User: The site on this HigB toxin, from a type II toxin-antitoxin system in Bacteroidota, mixes greasy side chains with charged ones. What problem does that pose for a 64-residue minibinder?

Target: MRIINLGVLTKHIKKNRGNTKLVKEIKDLVQTLETSNWFSEEDIKKVRPDADRVNPIGCYFFNIHYDRTLILIEINNGEAEILWCGSHQSYDRTFKNNKVTIRRWLLERKIIKK

Starting binder: PSRFRSFPEFRAFLRRLAESAREQGGGDSDDEEEDIDMIVAVFYPDFAPEYLRERARRRARAAQ

Predicted complex (target, then binder):
């Protein structure tokens, strides 16, 4: 798939340069996205069982070591857009493990519409 | 394996990535260059040798 906004992941790596396991798992996720041709959530979960769909448009959280990244998987365009990356603590603070808060976050960024 | 068929194709991808970051009001040029270096080294290691040689040539010319 074409990966959009890799800068989100590189920024996170820059903040966490000493965490070699995190960097390796980000690397592995990006390689998986690069080489994958997904047509359904089942295809995604077959390769990444940790994928957590949090919005019907195709937004998924993925685990990268103890951290998380939010990715919009656009099956029809073959694109994966990196929307957010952060620590578990930042995830709790930003999204509160709450679908209403996640949806609001997506609306504010015009990723989804009412 | 990389979806890019050649280094010129990969270079064009990096150029577009840098342009997109500047258009969105991204960081300064030093942060941008560090980001591109990291993208190549971490995500596209097959292109890293040629990328680094080209970067070294650019830096040598700029230092003159």
């Amino acid at each position: 798939m074409r990966i959009i906004n890799l800068g989100v992941l590189t920024k996170h790596i820059k903040k966490n340069r000493g965490n070699t396991k995190l960097v390796k798992e980000i690397k592995d996720l990006v390689q998986t996205l690069e080489t994958s041709n997904w047509f359904s959530e089942e295809d995604i979960k077959k390769v990444r069982p940790d994928a957590d769909r949090v919005n019907p448009i195709g937004c998924y959280f993925f685990n990268i070591h103890y951290d998380r990244t939010l990715i919009l998987i656009e099956i029809n365009n073959g694109e994966a857009e990196i929307l957010w990356c952060g620590s578990h603590q930042s995830y709790d603070r930003t999204f509160k493990n709450n679908k209403v808060t996640i949806r609001r976050w997506l609306l504010e960024r015009k990723i989804i519409k009412k | 394996p990389s979806r890019f068929r050649s280094f010129p194709e990969f270079r064009a991808f990096l150029r577009r990535l840098a342009e997109s970051a500047r258009e969105q009001g991204g960081g300064d040029s030093d942060d941008e260059e560090e980001d591109i270096d990291m993208i190549v080294a971490v995500f596209y290691p097959d292109f890293a040798p040629e990328y680094l040689r080209e970067r070294a040539r650019r830096r040598a010319r700029a230092a003159q």

Reply: The binder has to cover nonpolar surface without leaving polar groups buried and unpaired, since stripping away their water costs energy. All structures here are computed, as is every verdict on whether binding rises, falls or holds; nothing is measured. Each step is compared with the baseline, the best design so far.

User: Should the binder mutations R3I and D35T go into affinity maturation?

Reply: They are optional; predicted binding is about the same, so the baseline stays. In the binder's opening loop, R3 touches target R2 and forms a salt bridge with target E34, whereas isoleucine only rests against that glutamate. On helix 2, D35T trades a salt bridge with target K14 for glancing contact with G7 and T10. Target T10 also loses binder I39 and gains binder F43. Neither bridge looks essential here.

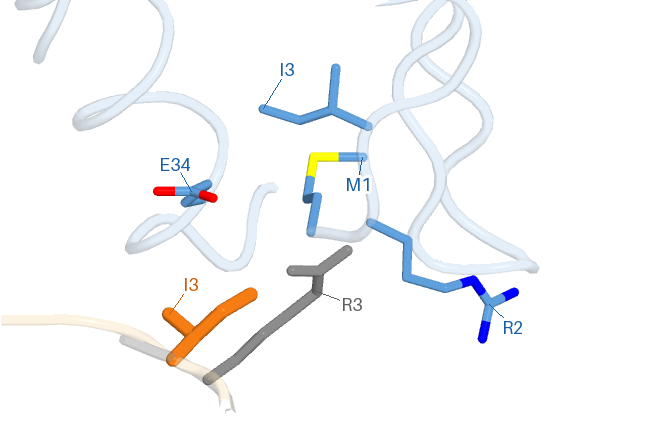
R3I near target M1, R2 and E34, with the old side chain gray, the new one orange and target residues blue. Only one of the repeated predictions is pictured each time, with dashes for its possible hydrogen bonds; the text counts only contacts that most of the models share.

User: If we swap in F43R, does the binder hold on any differently?

Reply: Yes, it is predicted to lose hold. F43, on helix 2, nestles among target L6, I26, K27 and V30, while the variant cannot be placed reliably. Arginine probably suits this largely nonpolar patch poorly, especially beside a lysine.

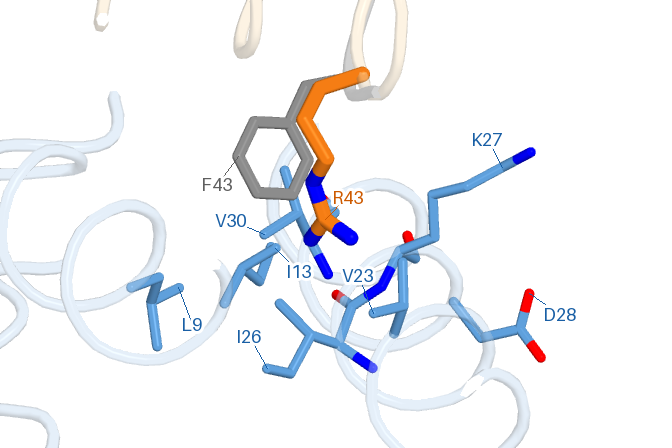
F43R laid onto the earlier pose, near target I26, K27 and V30.

User: Would M38D with Y44F grip more firmly?

Reply: No, less firmly in the prediction, with no dependable placement. M38 on helix 2 lies against target T10, I13 and K14, a surface the short, charged aspartate would struggle to cover. Y44, in the following loop, touches target L6 and hydrogen-bonds to target E34, and phenylalanine lacks the hydroxyl for such a bond. Either loss could be responsible.

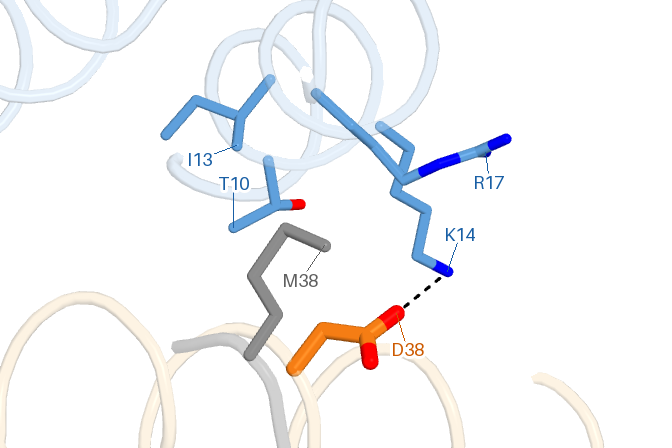
M38D beside target T10, I13 and K14.

User: Are binder E34D and F43V worth taking forward?

Reply: No; they are predicted to undermine binding, and the pose becomes uncertain. Binder E34, on helix 2, forms a salt bridge with target R17, which the shorter aspartate may not reach. Valine stays nonpolar but offers much less surface than F43. Their effects cannot be separated.

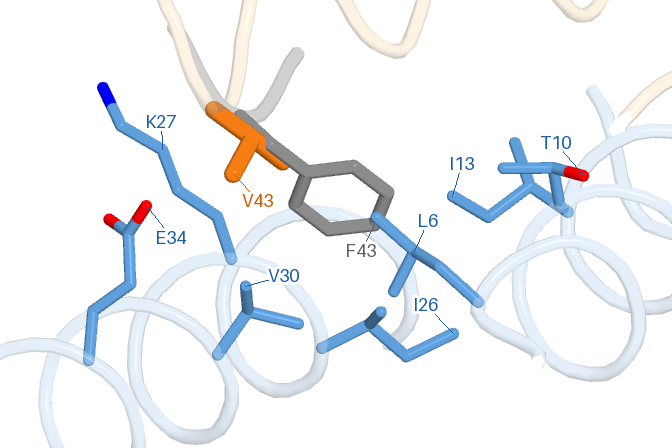
F43V among target L6, I26, K27 and V30.

User: Does swapping in D35Y and Y44K change the hold?

Reply: Yes, the modelled hold weakens, and no clear pose emerges. D35Y removes the charge that pairs with target K14. Lysine at 44 could in principle pair with target E34, but it gives up the ring that lies against target L6.

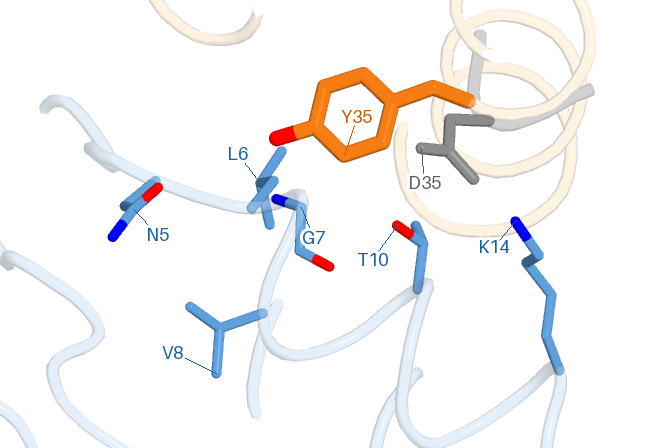
D35Y laid onto the earlier pose, near target G7, T10 and K14.

User: Would binder E34R with F43S hold more firmly?

Reply: No, a looser hold is expected, and the binder's position is unresolved. E34R puts a positive charge opposite target R17, while serine leaves little to fill the space F43 occupies. Both are plausible causes.

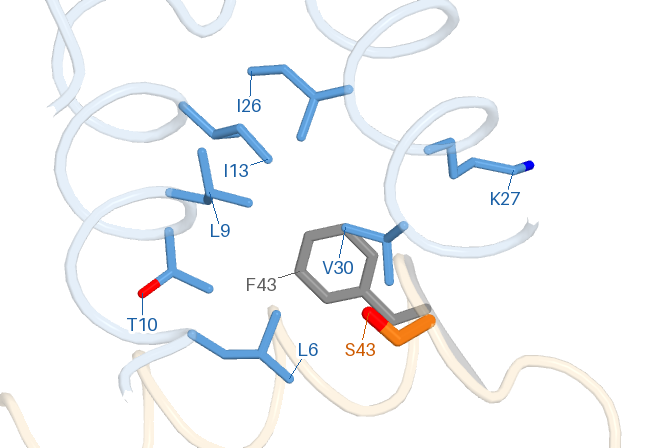
F43S laid onto the earlier pose, near target L6, I26 and V30.

User: Should I39T go into the maturation round?

Reply: Yes; predicted binding rises greatly, and this becomes the baseline. I39 on helix 2 leans against target L6 and T10. Threonine keeps the L6 contact and adds a hydrogen bond to T10, while binder D35 gains a salt bridge to target K11. Threonine seems to fit a boundary, offering a methyl for a greasy neighbour and a hydroxyl for a polar one.

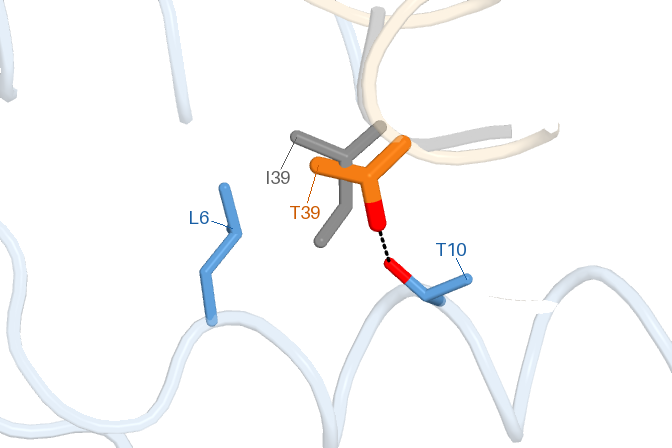
I39T beside target L6 and T10.

User: With R3N and F43D swapped in, is the hold any different?

Reply: Yes, it is predicted to be far weaker, without a trustworthy pose. Asparagine cannot keep R3's salt bridge to target E34. Aspartate brings charge into F43's nonpolar patch, which in this baseline includes target I13. That fits the F43R result, though R3N may contribute.

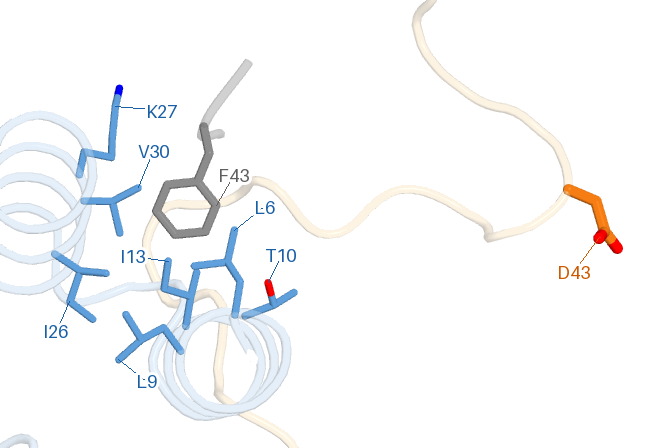
F43D laid onto the earlier pose, near target L6, I13, I26 and V30.

User: Would F4D with Y44K give a firmer grip?

Reply: No, a much weaker one is computed, and the placement is unreliable. Binder F4, in the opening loop, has no lasting target contact, so any effect there may be indirect. Y44K again removes the ring from target L6, but again it comes with another mutation.

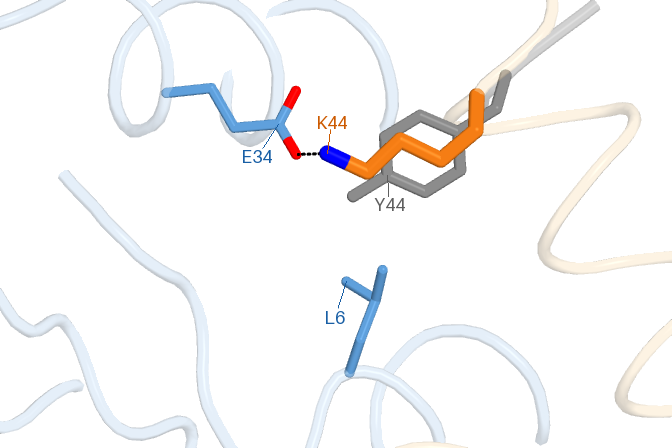
Y44K beside target L6 and E34.

User: Do F4N and D31L belong in the maturation round?

Reply: No; predicted binding drops sharply, with no settled pose. Binder F4 makes no persistent target contact, and D31 on helix 2 only grazes target K14, so the contacts explain little. F4 might support the binder's own fold, or D31's charge might complement the nearby lysines.

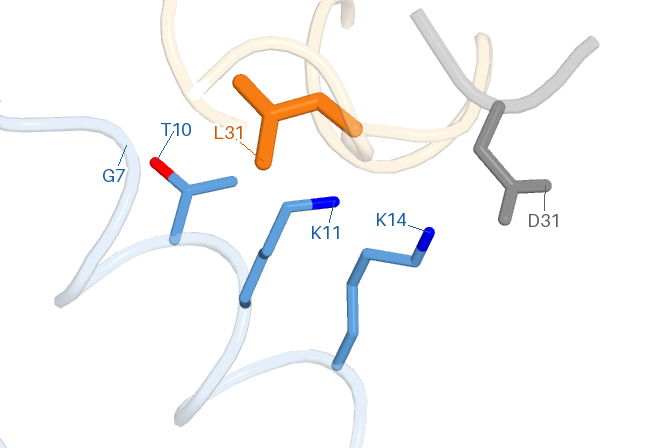
D31L laid onto the earlier pose, near target K11 and K14.

User: If we swap in F43W, does the binder hold on differently?

Reply: Yes, it loses much of its predicted hold and cannot be placed with confidence. As this mutation stands alone, aromatic character is evidently not enough. The space among target L6, I13, I26, K27 and V30 probably fits phenylalanine more closely than the larger indole ring.

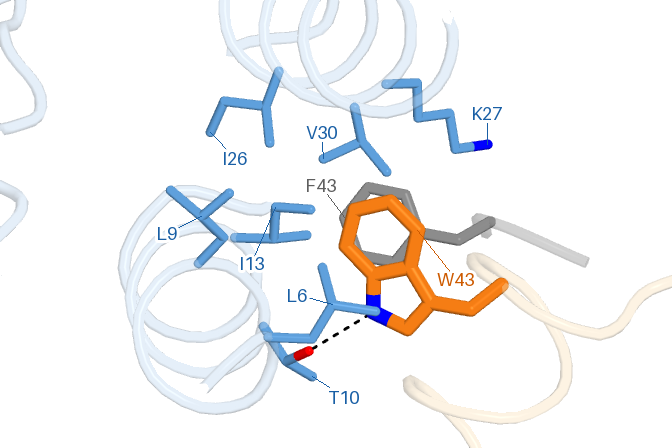
F43W among target L6, I13, I26, K27 and V30.

User: Would R3K and Y44R hold the target more firmly?

Reply: No, far less firmly by prediction, and the pose is in doubt. Both new side chains could pair with target E34, yet charge alone appears insufficient. Lysine has fewer hydrogen-bond donors than R3, and arginine may replace Y44's ring poorly against target L6.

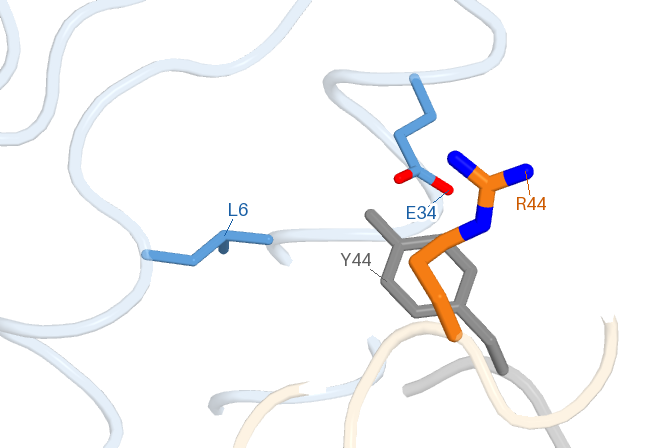
Y44R beside target L6 and E34.

User: Should D35S be taken forward?

Reply: It is optional; predicted binding hardly changes, so the baseline keeps D35. Its salt bridges to target K11 and K14 give way to a serine hydrogen bond with K14. These bridges may add little net benefit because water competes for the charges.

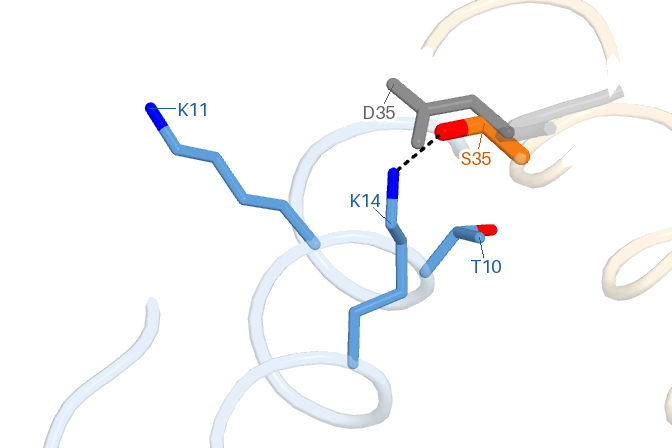
D35S near target T10, K11 and K14.

User: Does swapping in binder E34G alter the hold?

Reply: Not really; the prediction is much as before, and the baseline stands. The glutamate now forms salt bridges with target K14 and R17, while glycine makes no lasting contact. That tolerance suggests position 43 mattered more in the earlier pairs that changed both, though aspartate or arginine at 34 could carry penalties of its own.

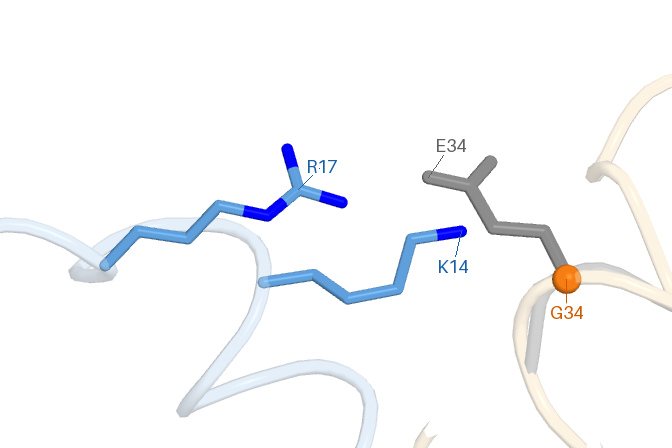
Binder E34G near target K14 and R17.

User: Would A12P with S20E make for a firmer hold?

Reply: Yes, firmer in the prediction, and both join the baseline. Both sit on helix 1, where position 12 has no regular target contact before or after. S20 merely brushes target N5, whereas glutamate reaches I4 and N5 and hydrogen-bonds to the N5 backbone. Binder R3 also gains contact with target M1, and binder L17 leaves target L6. The longer reach is a plausible explanation, but proline could contribute by reshaping the helix.

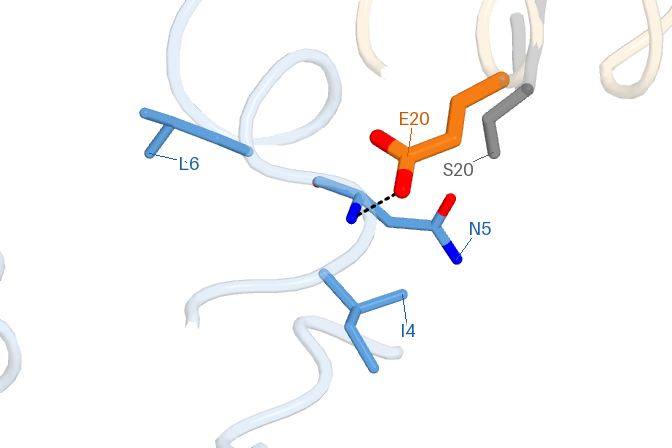
S20E beside target I4, N5 and L6.

User: Should R3I on its own go into maturation?

Reply: No; it is predicted to weaken binding. R3 now hydrogen-bonds to the backbone of target M1, touches M1 and R2, and forms a salt bridge with target E34. Isoleucine retains only a touch on that glutamate. The earlier neutral result included D35T and came before the M1 contacts, so arginine may have more to lose now.

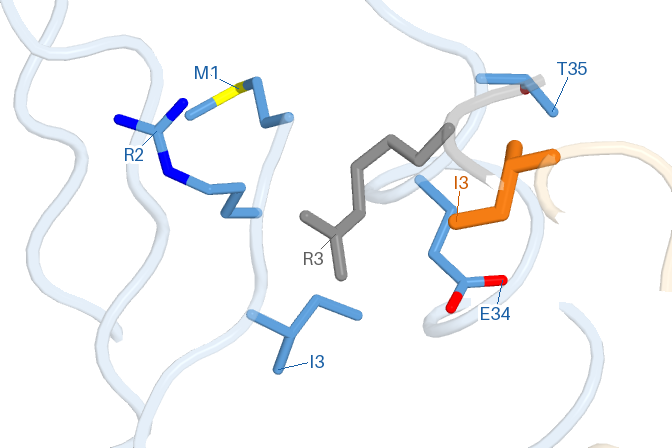
R3I near target M1, R2 and E34.

User: If we swap in A21L and D37E, does the hold change?

Reply: Yes, the binder is expected to hold on better, and both enter the baseline. On helix 1, A21 has no stable target contact, and leucine just skims target G7 and K11. Position 37, on helix 2, has none with either residue. Such sparse contacts do not explain the gain, though both mutations might steady the binder itself.

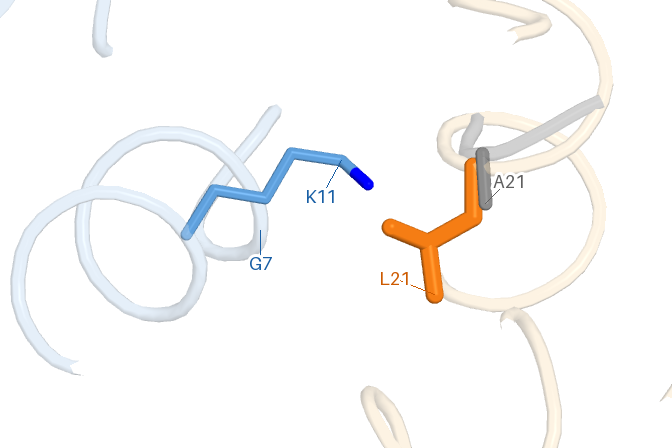
A21L near target G7 and K11.

User: Would R3I with M38I bind more firmly?

Reply: No, much less firmly in the prediction, with no credible pose. R3I again removes polar bonds to target M1 and E34. Branched isoleucine may not follow target T10 and K14 as flexible methionine does. The drop exceeds that of R3I alone, which implicates M38I, although the baseline has changed in between.

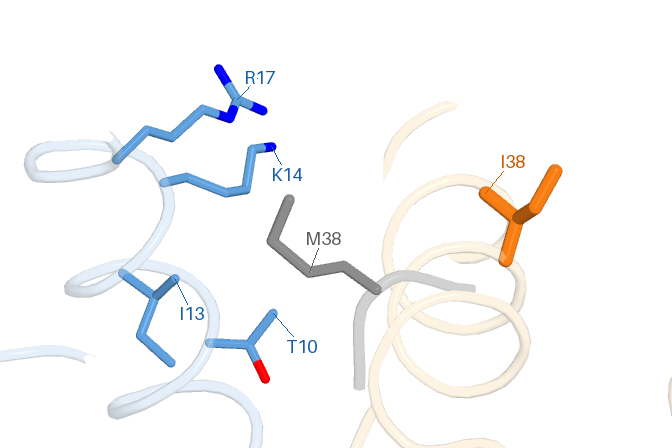
M38I laid onto the earlier pose, near target T10, I13 and K14.

User: Which design is best overall?

Reply: The one carrying A12P, S20E, A21L, D37E and I39T. It is predicted to bind far better than the start, with a confidently modelled interface.

Final binder: PSRFRSFPEFRPFLRRLAEELREQGGGDSDDEEEDIEMTVAVFYPDFAPEYLRERARRRARAAQ

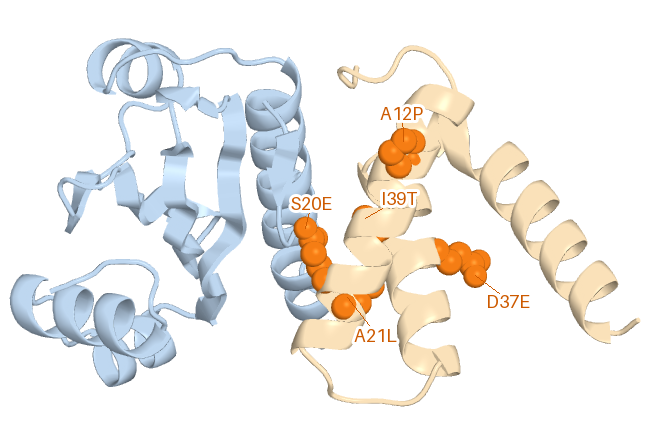
The final complex, with the target pale blue, the binder pale orange and side chains that differ from the start as orange spheres.

User: What does this target want from a binder?

Reply: The predictions favor phenylalanine at binder position 43, against target L6, I13, I26, K27 and V30, and threonine at 39, touching target L6 and hydrogen-bonding to T10. Arginine at 3 is preferred for its bonds to target M1 and E34.

They also favor keeping M38 along target T10 and K14, and Y44 between target L6 and E34, though neither is changed alone. Glutamate at 20, reaching the target's N5 backbone, is supported only together with P12, and L21 only with E37. The binder's acids at 34 and 35 pair with the target's basic residues, but each can be given up individually at little predicted cost.

The predictions argue against charge or extra bulk at 43. With less certainty, they also disfavor small side chains there, long basic ones at 44, and polar replacements for binder F4.